# Mutating a minibinder against a Chitinimonas thioesterase domain protein

The target is a putative thioesterase domain-containing protein from Chitinimonas, possibly just one domain of it.

Target sequence: MQKDWQTLLHASIPLAQAMQVRVQAQPDGRLALTVPLAPNRNDKGTGFGGSLATLATLAGWVETQRQLDQAGLGEGVEIVIQRGETEYLLPAEADFCACVLPLTAEDSERFCRLFARRGLARLTLQVALYCGELLVARFRGDYVAKRADGT

Starting minibinder: QLSKEEKKERKEILKELAKEIVKKYYGEGPFALIDALDAIVDFLDDEEEEEFHKEFRKELKKAIKEEKKQ

Here is the predicted structure of the unmutated complex.
């Protein structure tokens, strides 16, 4: 059964609901998180930097959980961001999205292997923020996954 | 290759190391715990790292169970 990421986000993180986050599957199976501009605008009418950073943070969080789900390791896990860095490049003048850059098979396998072996692992993800086809920001996040249910 | 007694001693050392890391850092949260692991695993060879991760997982399970009992 496919996980309903949008419902999970809105139920778990009230800010995601306020931002009106939508989750869309990409053809390659990765997820894109999108928001309308209106609830995420700054006082200049462009994308609020806090919303851009938050959307990227959520995108990385979802991808970290998805990596574990695909490896059969996703039950009873807590995922928290340890570090996040956002570089703002251009103003977002319309609806915007966060797209996690693909991991190498090597990095994905290493993360899942370490988590399986010791119940605690860190994954670094890169996220690109787009307004249409325009790259408006870059984000890097370090996510820590921890076994929470004693398995 | 290590003798039977040397393997047993090494296993005990790694067990105590895993126990001390969890004891010292679990209550501080997952960031302190993962940072402590990063500081240590670079000093372990592949066999030692495998043994350490196994013992760490065991100690982590204990800590989670104790936390849930509160």
């Amino acid at each position: 059964m496919q996980k309903d990421w949008q419902t999970l986000l809105h139920a778990s993180i009230p800010l995601a609901q306020a931002m009106q986050v939508r989750v869309q599957a990409q053809p390659d199976g990765r997820l894109a998180l999108t928001v309308p501009l209106a609830p995420n605008r700054n006082d200049k009418g462009t994308g609020f930097g806090g919303s851009l950073a938050t959307l990227a943070t959520l995108a990385g969080w979802v991808e970290t959980q998805r990596q574990l789900d695909q490896a059969g390791l996703g039950e009873g896990v807590e995922i928290v961001i340890q570090r996040g860095e956002t570089e703002y490049l251009l103003p977002a003048e319309a609806d915007f999205c966060a797209c996690v850059l693909p991991l190498t098979a090597e990095d994905s396998e290493r993360f899942c292997r370490l988590f399986a072996r010791r119940g605690l692992a860190r994954l670094t993800l890169q996220v690109a923020l787009y307004c249409g086809e325009l790259l408006v920001a870059r984000f890097r996040g370090d996510y820590v996954a921890k076994r929470a249910d004693g398995t | 290759q290590l003798s039977k007694e040397e393997k047993k001693e090494r296993k005990e050392i790694l067990k105590e190391l895993a126990k001390e890391i969890v004891k010292k850092y679990y209550g501080e949260g997952p960031f302190a715990l993962i940072d402590a692991l990063d500081a240590i695993v670079d000093f372990l060879d592949d066999e030692e790292e495998e043994e350490f991760h196994k013992e760490f997982r065991k100690e982590l399970k204990k800590a989670i169970k104790e936390e849930k009992k509160q």

Every structure and outcome here is a computer prediction of the interface, and none was measured in a laboratory.

1. The first mutant combines I34V and H53E, and it ranks worse than the starting design. Originally, I34 in the binder's second helix lies against target L120, A121, R122 and V144, while H53 in its third helix meets target L114, R117 and R118. The mutant has no reliable predicted pose, so its contacts are unknown and the loss cannot be assigned to either mutation. The starting design remains the current lead.

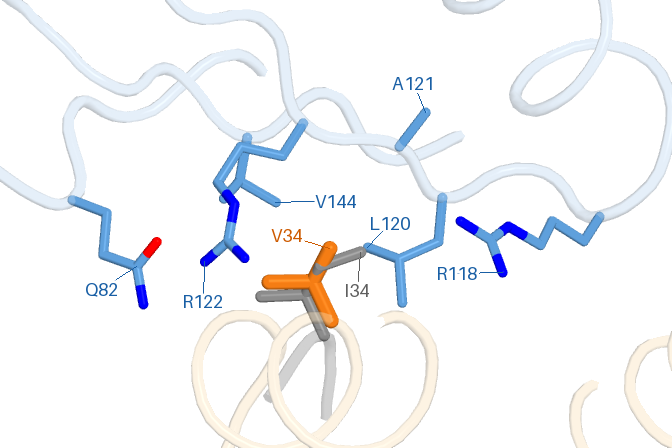
I34V near target L120, A121, R122 and V144, with the old side chain gray, the new one orange and target residues blue. In every panel, a dashed line is a polar contact in that particular model; the discussion ignores those that don't recur across predictions.

2. H53Q alone is predicted to bind worse. Glutamine replaces the ring that rests on target L114, R117 and R118 with a flexible amide. It may fit that surface less well, but the complex is too uncertain to show how. H53 is kept.

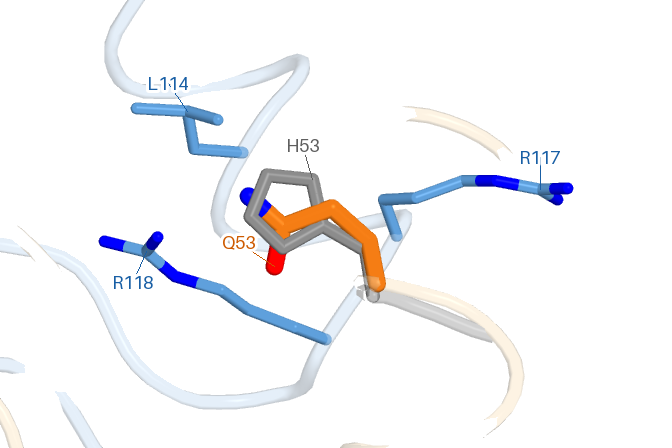
H53Q beside target L114, R117 and R118.

3. For I34W, the predicted effect is strongly negative, and no dependable binding pose emerges. Tryptophan is hydrophobic like isoleucine but much bulkier, so the space between target L120, R122 and V144 is probably too small for it. The mutation is dropped.

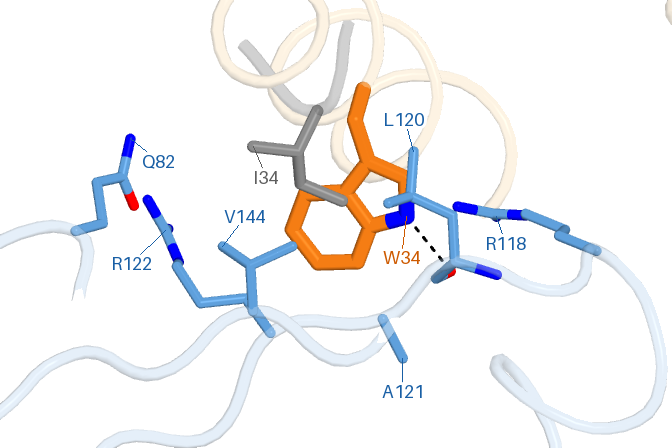
I34W with target L120, A121, R122 and V144.

4. With L33G and I34A together, the binder ranks far lower and cannot be placed with confidence. Both original side chains touch target L120. Shortening them removes much hydrophobic surface, and glycine can also destabilize a helix. Either could contribute, and neither mutation is kept.

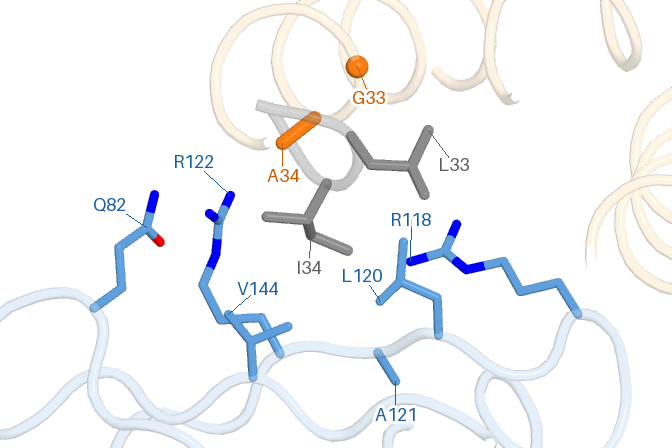
I34A and L33G, laid onto the earlier design's pose, near target L120, A121, R122 and V144.

5. The pair I34S and E49Q is computed to be highly unfavorable, again without a trustworthy pose. Binder E49 only grazes target L114, whereas I34 covers the patch around target L120 and V144. A small polar serine on that patch is the likelier culprit, though the pair does not prove it. The current lead is unchanged.

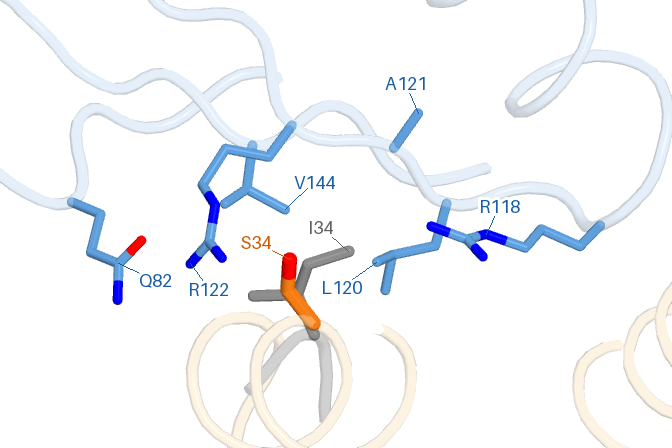
I34S facing target L120, A121, R122 and V144.

6. L37A ranks better. Leucine in the second helix presses on target R118, which alanine only brushes. Meanwhile, binder D38 gains a salt bridge to R118, and binder R57 reaches target G119. The smaller side chain seems to give the arginine room to find an acidic partner, so giving up some contact can pay. This mutant becomes the current lead.

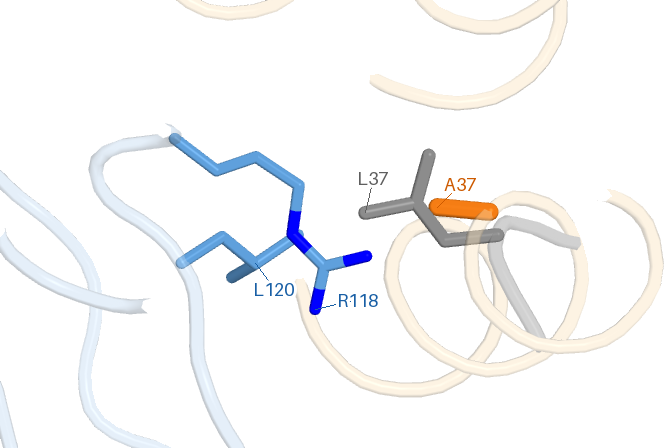
L37A next to target R118 and L120.

7. F31I is predicted to bind much worse, leaving the pose unresolved. The binder's phenylalanine spreads over target V80, I81, Q82 and V144, all in strands. A shorter, branched isoleucine probably cannot cover that surface as a flat ring does, despite being hydrophobic. F31 stays.

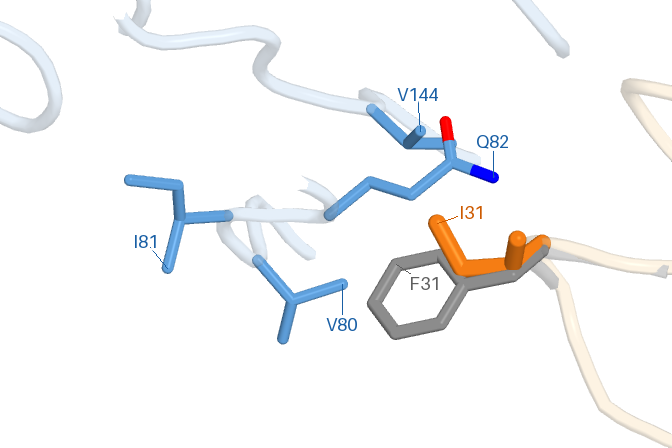
F31I, laid onto the earlier design's pose, with target V80, I81, Q82 and V144.

8. The predicted effect of H53S is positive. Serine keeps histidine's contacts with target R117 and R118 but lets go of L114. Binder E49 now lies against L114 and forms a salt bridge with R117, and binder A37 settles onto R118, although binder I64 loses target A148. A small residue may let the helices sit more snugly here. Size is not the whole story, since glutamine fares worse than the similarly sized histidine. S53 joins A37 in the current lead.

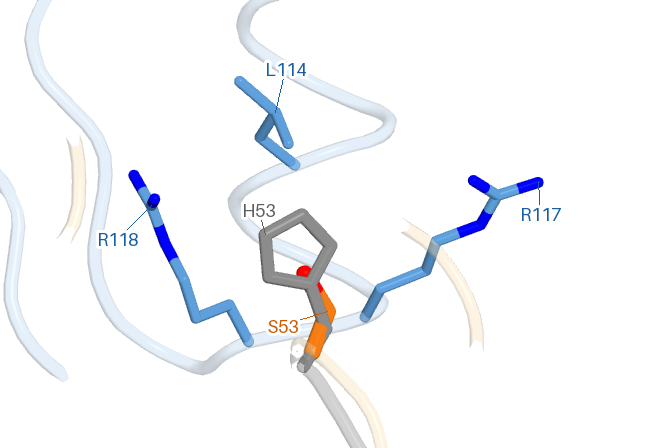
H53S beside target L114, R117 and R118.

9. Adding R57H and I64D in the third helix makes the binder rank higher. R57 has a hydrogen bond to the backbone of target T151, but it also sits close to the like charge of target R147. Histidine leaves both, keeps the contacts with target R117, R118 and G119, and hydrogen-bonds to the R117 backbone. At position 64, a contact with target G150 gives way to a salt bridge with target K146, which binder L60 now also touches. Both mutations plausibly suit this basic surface, and they are carried forward together, their separate shares unknown.

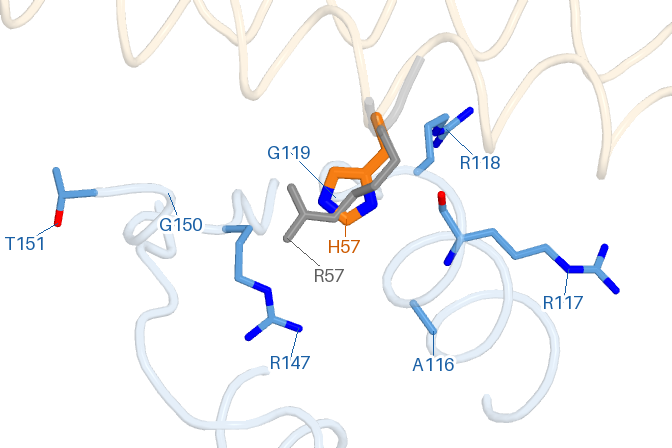
R57H among target R117, R118, G119, R147 and T151.

10. F43Q leaves the ranking essentially unchanged. Neither side chain makes a lasting contact with the target from this spot in the second helix, which likely explains why so large a chemical change matters so little. The current lead keeps F43.

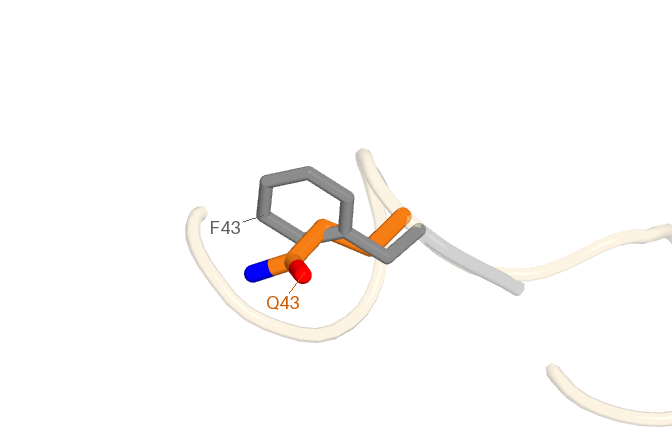
F43Q, with no target residue near enough to be drawn.

11. Together, D35S and K68R are computed to be unfavorable. Binder D35 hydrogen-bonds to target Q82 and forms a salt bridge with target R122, whereas serine keeps only a hydrogen bond to R122. Binder R68 gains a salt bridge to target D149, where lysine had no stable contact. That peripheral gain may not repay the loss at position 35, but the two are not tested apart. Both are discarded.

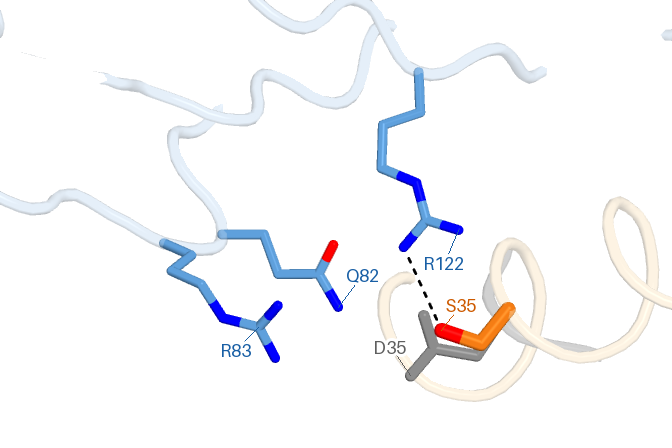
D35S near target Q82, R83 and R122.

12. S53F ranks far worse, and its placement on the target is uncertain. Serine fits against target R117 and R118, and a rigid phenyl ring probably crowds them, in line with the idea that space here is limited. S53 is retained.

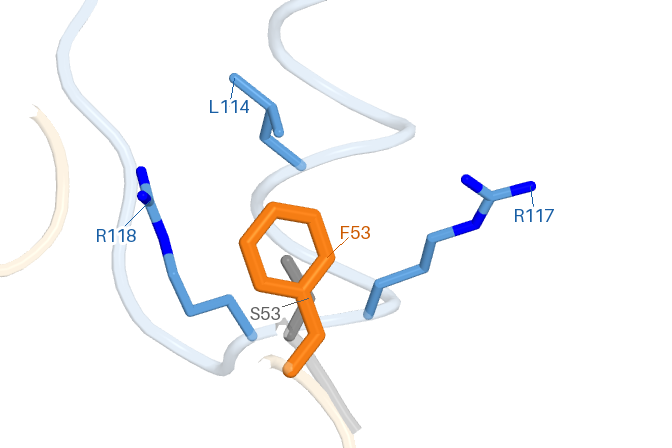
S53F with target L114, R117 and R118.

13. The double mutant D35Y and F56Y is predicted to bind far worse, with no reliable pose to inspect. The first mutation removes the acid that engages target Q82 and R122. The second adds a hydroxyl to the ring lying on target R118 and L120. Lost charge pairing or crowding could be responsible, and neither mutation is adopted.

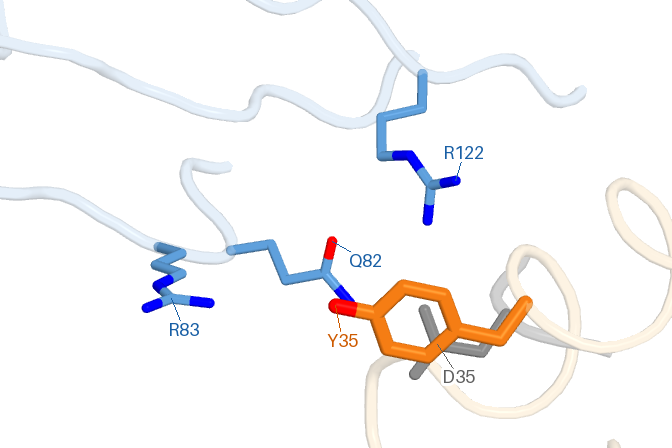
D35Y facing target Q82, R83 and R122.

14. I34V on its own ranks about level with the current lead. Valine is one carbon shorter but still touches target L120, A121, R122 and V144, so a compact, branched hydrophobe appears sufficient. This hints that H53E caused the first mutant's loss, although the rest of the binder has since changed. I34 remains.

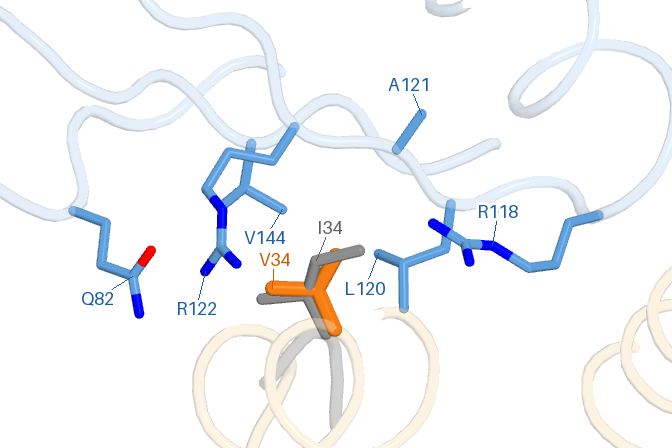
I34V against target L120, A121, R122 and V144.

15. The combination of P30I and V41T is computed to be favorable. Proline, early in the second helix, barely reaches target L120, whereas isoleucine nestles against target V80, L120, V144 and K146, extending the hydrophobic patch beside binder F31. Further along, valine only skims target R110, L114 and R118, while threonine's hydroxyl makes a hydrogen bond to R118. Either or both may supply the gain, and both enter the current lead.

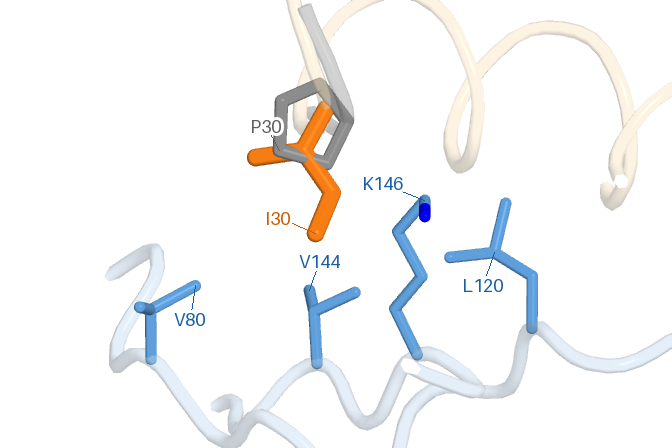
P30I with target V80, L120, V144 and K146.

16. A37E ranks much lower. Glutamate keeps alanine's contact with target R118 and adds a salt bridge to it, and binder T41, E49 and S53 also gain interactions with that arginine. However, binder D42 loses its salt bridge to target R110, and binder D46 and E50 lose theirs to target R117. The longer, charged side chain seems to reorganize the interface around R118 at the expense of its neighbors. With leucine also ranking below alanine, position 37 appears best kept small, and A37 stays.

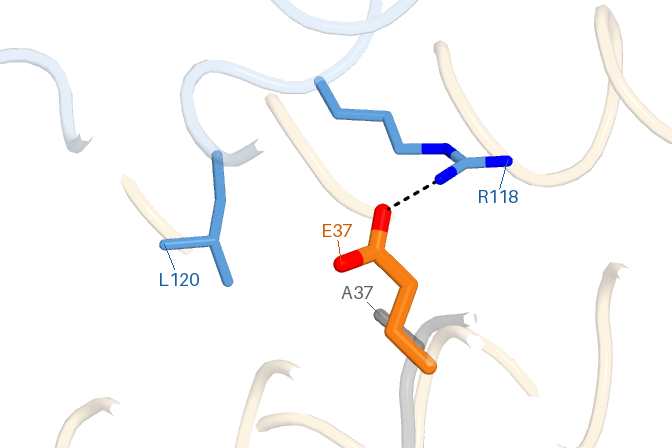
A37E next to target R118 and L120.

17. I34V, now alongside I30 and T41, has a roughly neutral predicted effect. Valine again preserves isoleucine's contacts with target L120, A121, R122 and V144, so the tolerance survives the new packing nearby. With nothing gained, the current lead keeps I34.

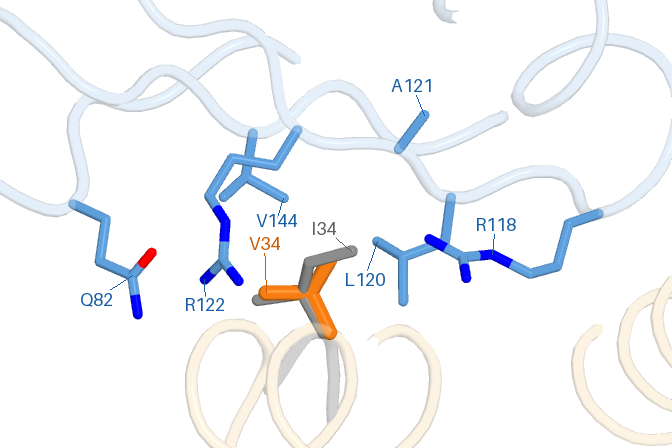
I34V near target L120, A121, R122 and V144.

18. A mutant carrying L60N and K68Y is predicted to bind worse. Binder L60 rests on target K146, probably using the lysine's hydrocarbon stem, and the polar asparagine hardly reaches it. Tyrosine at position 68 loses even lysine's faint contact with target D149. The leucine looks like the larger loss, though it is not isolated. Neither mutation is kept.

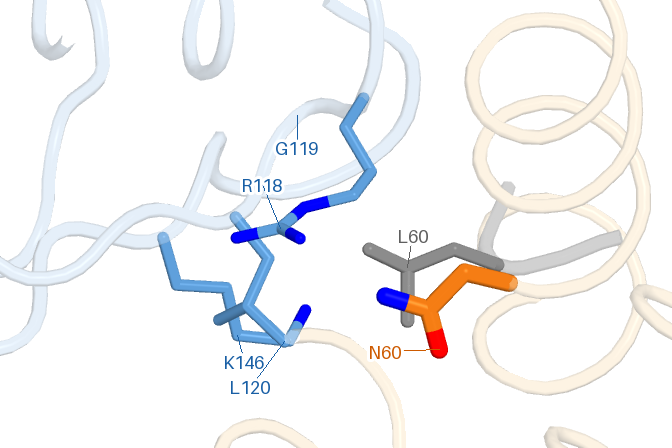
L60N with target R118, G119, L120 and K146.

19. For E50R with F56H, the predicted effect is negative. Binder E50 forms a salt bridge with target R117, whereas arginine brings a like charge and scarcely touches it. Binder F56 covers target R118 and L120, but the smaller, more polar histidine holds only L120. Binder T41 gains contact with R118, and binder E49 pairs with target R113, apparently without making up the difference. Both mutations are set aside.

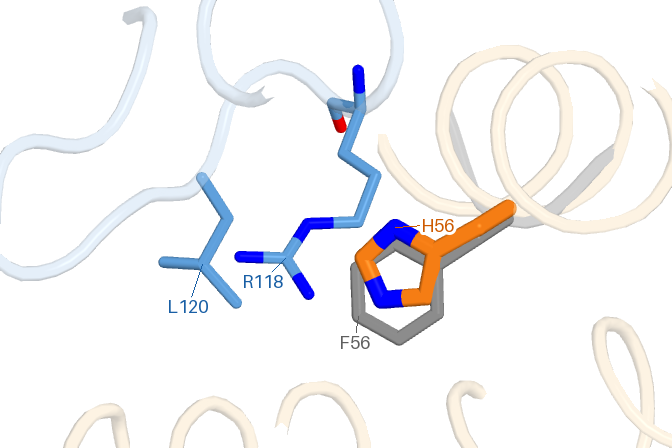
F56H beside target R118 and L120.

The best design overall is mutant 15, which carries P30I, L37A, V41T, H53S, R57H and I64D. It ranks far better than the starting design, and its interface is predicted with confidence.

Final sequence: QLSKEEKKERKEILKELAKEIVKKYYGEGIFALIDAADAITDFLDDEEEEEFSKEFHKELKKADKEEKKQ

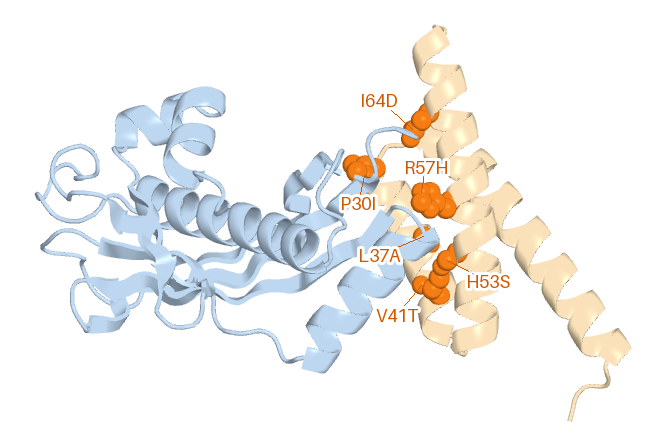
The final complex, with the target pale blue, the binder pale orange and the side chains that differ from the start as orange spheres.

Against this target, the predictions favor a hydrophobic cluster over the strand residues V80, L120 and V144. The binder supplies it with I30, the aromatic F31, L33 and a compact, branched residue at position 34, either isoleucine or valine. Binder F56 adds packing on target R118 and L120, and binder L60 on target K146.

Around the target's R117 and R118, the predictions favor small side chains at binder positions 37 and 53, with T41 and H57 providing hydrogen bonds. Acids complete the interface: binder D35 and D38 meet target R122, D38 also meets R118, D42 meets R110, D46 meets R113, and D64 meets K146, while D46, E49 and E50 gather at target R117. Several of these roles rest on modelled contacts or paired mutations alone.

The predictions argue against replacing the ring at position 31 with isoleucine, adding bulk at 34 or 53, and, less directly, making the hydrophobic positions polar or facing the target's arginines with positive charge. Even an acid can be unfavorable, as at position 37, where a new salt bridge comes at the cost of established ones.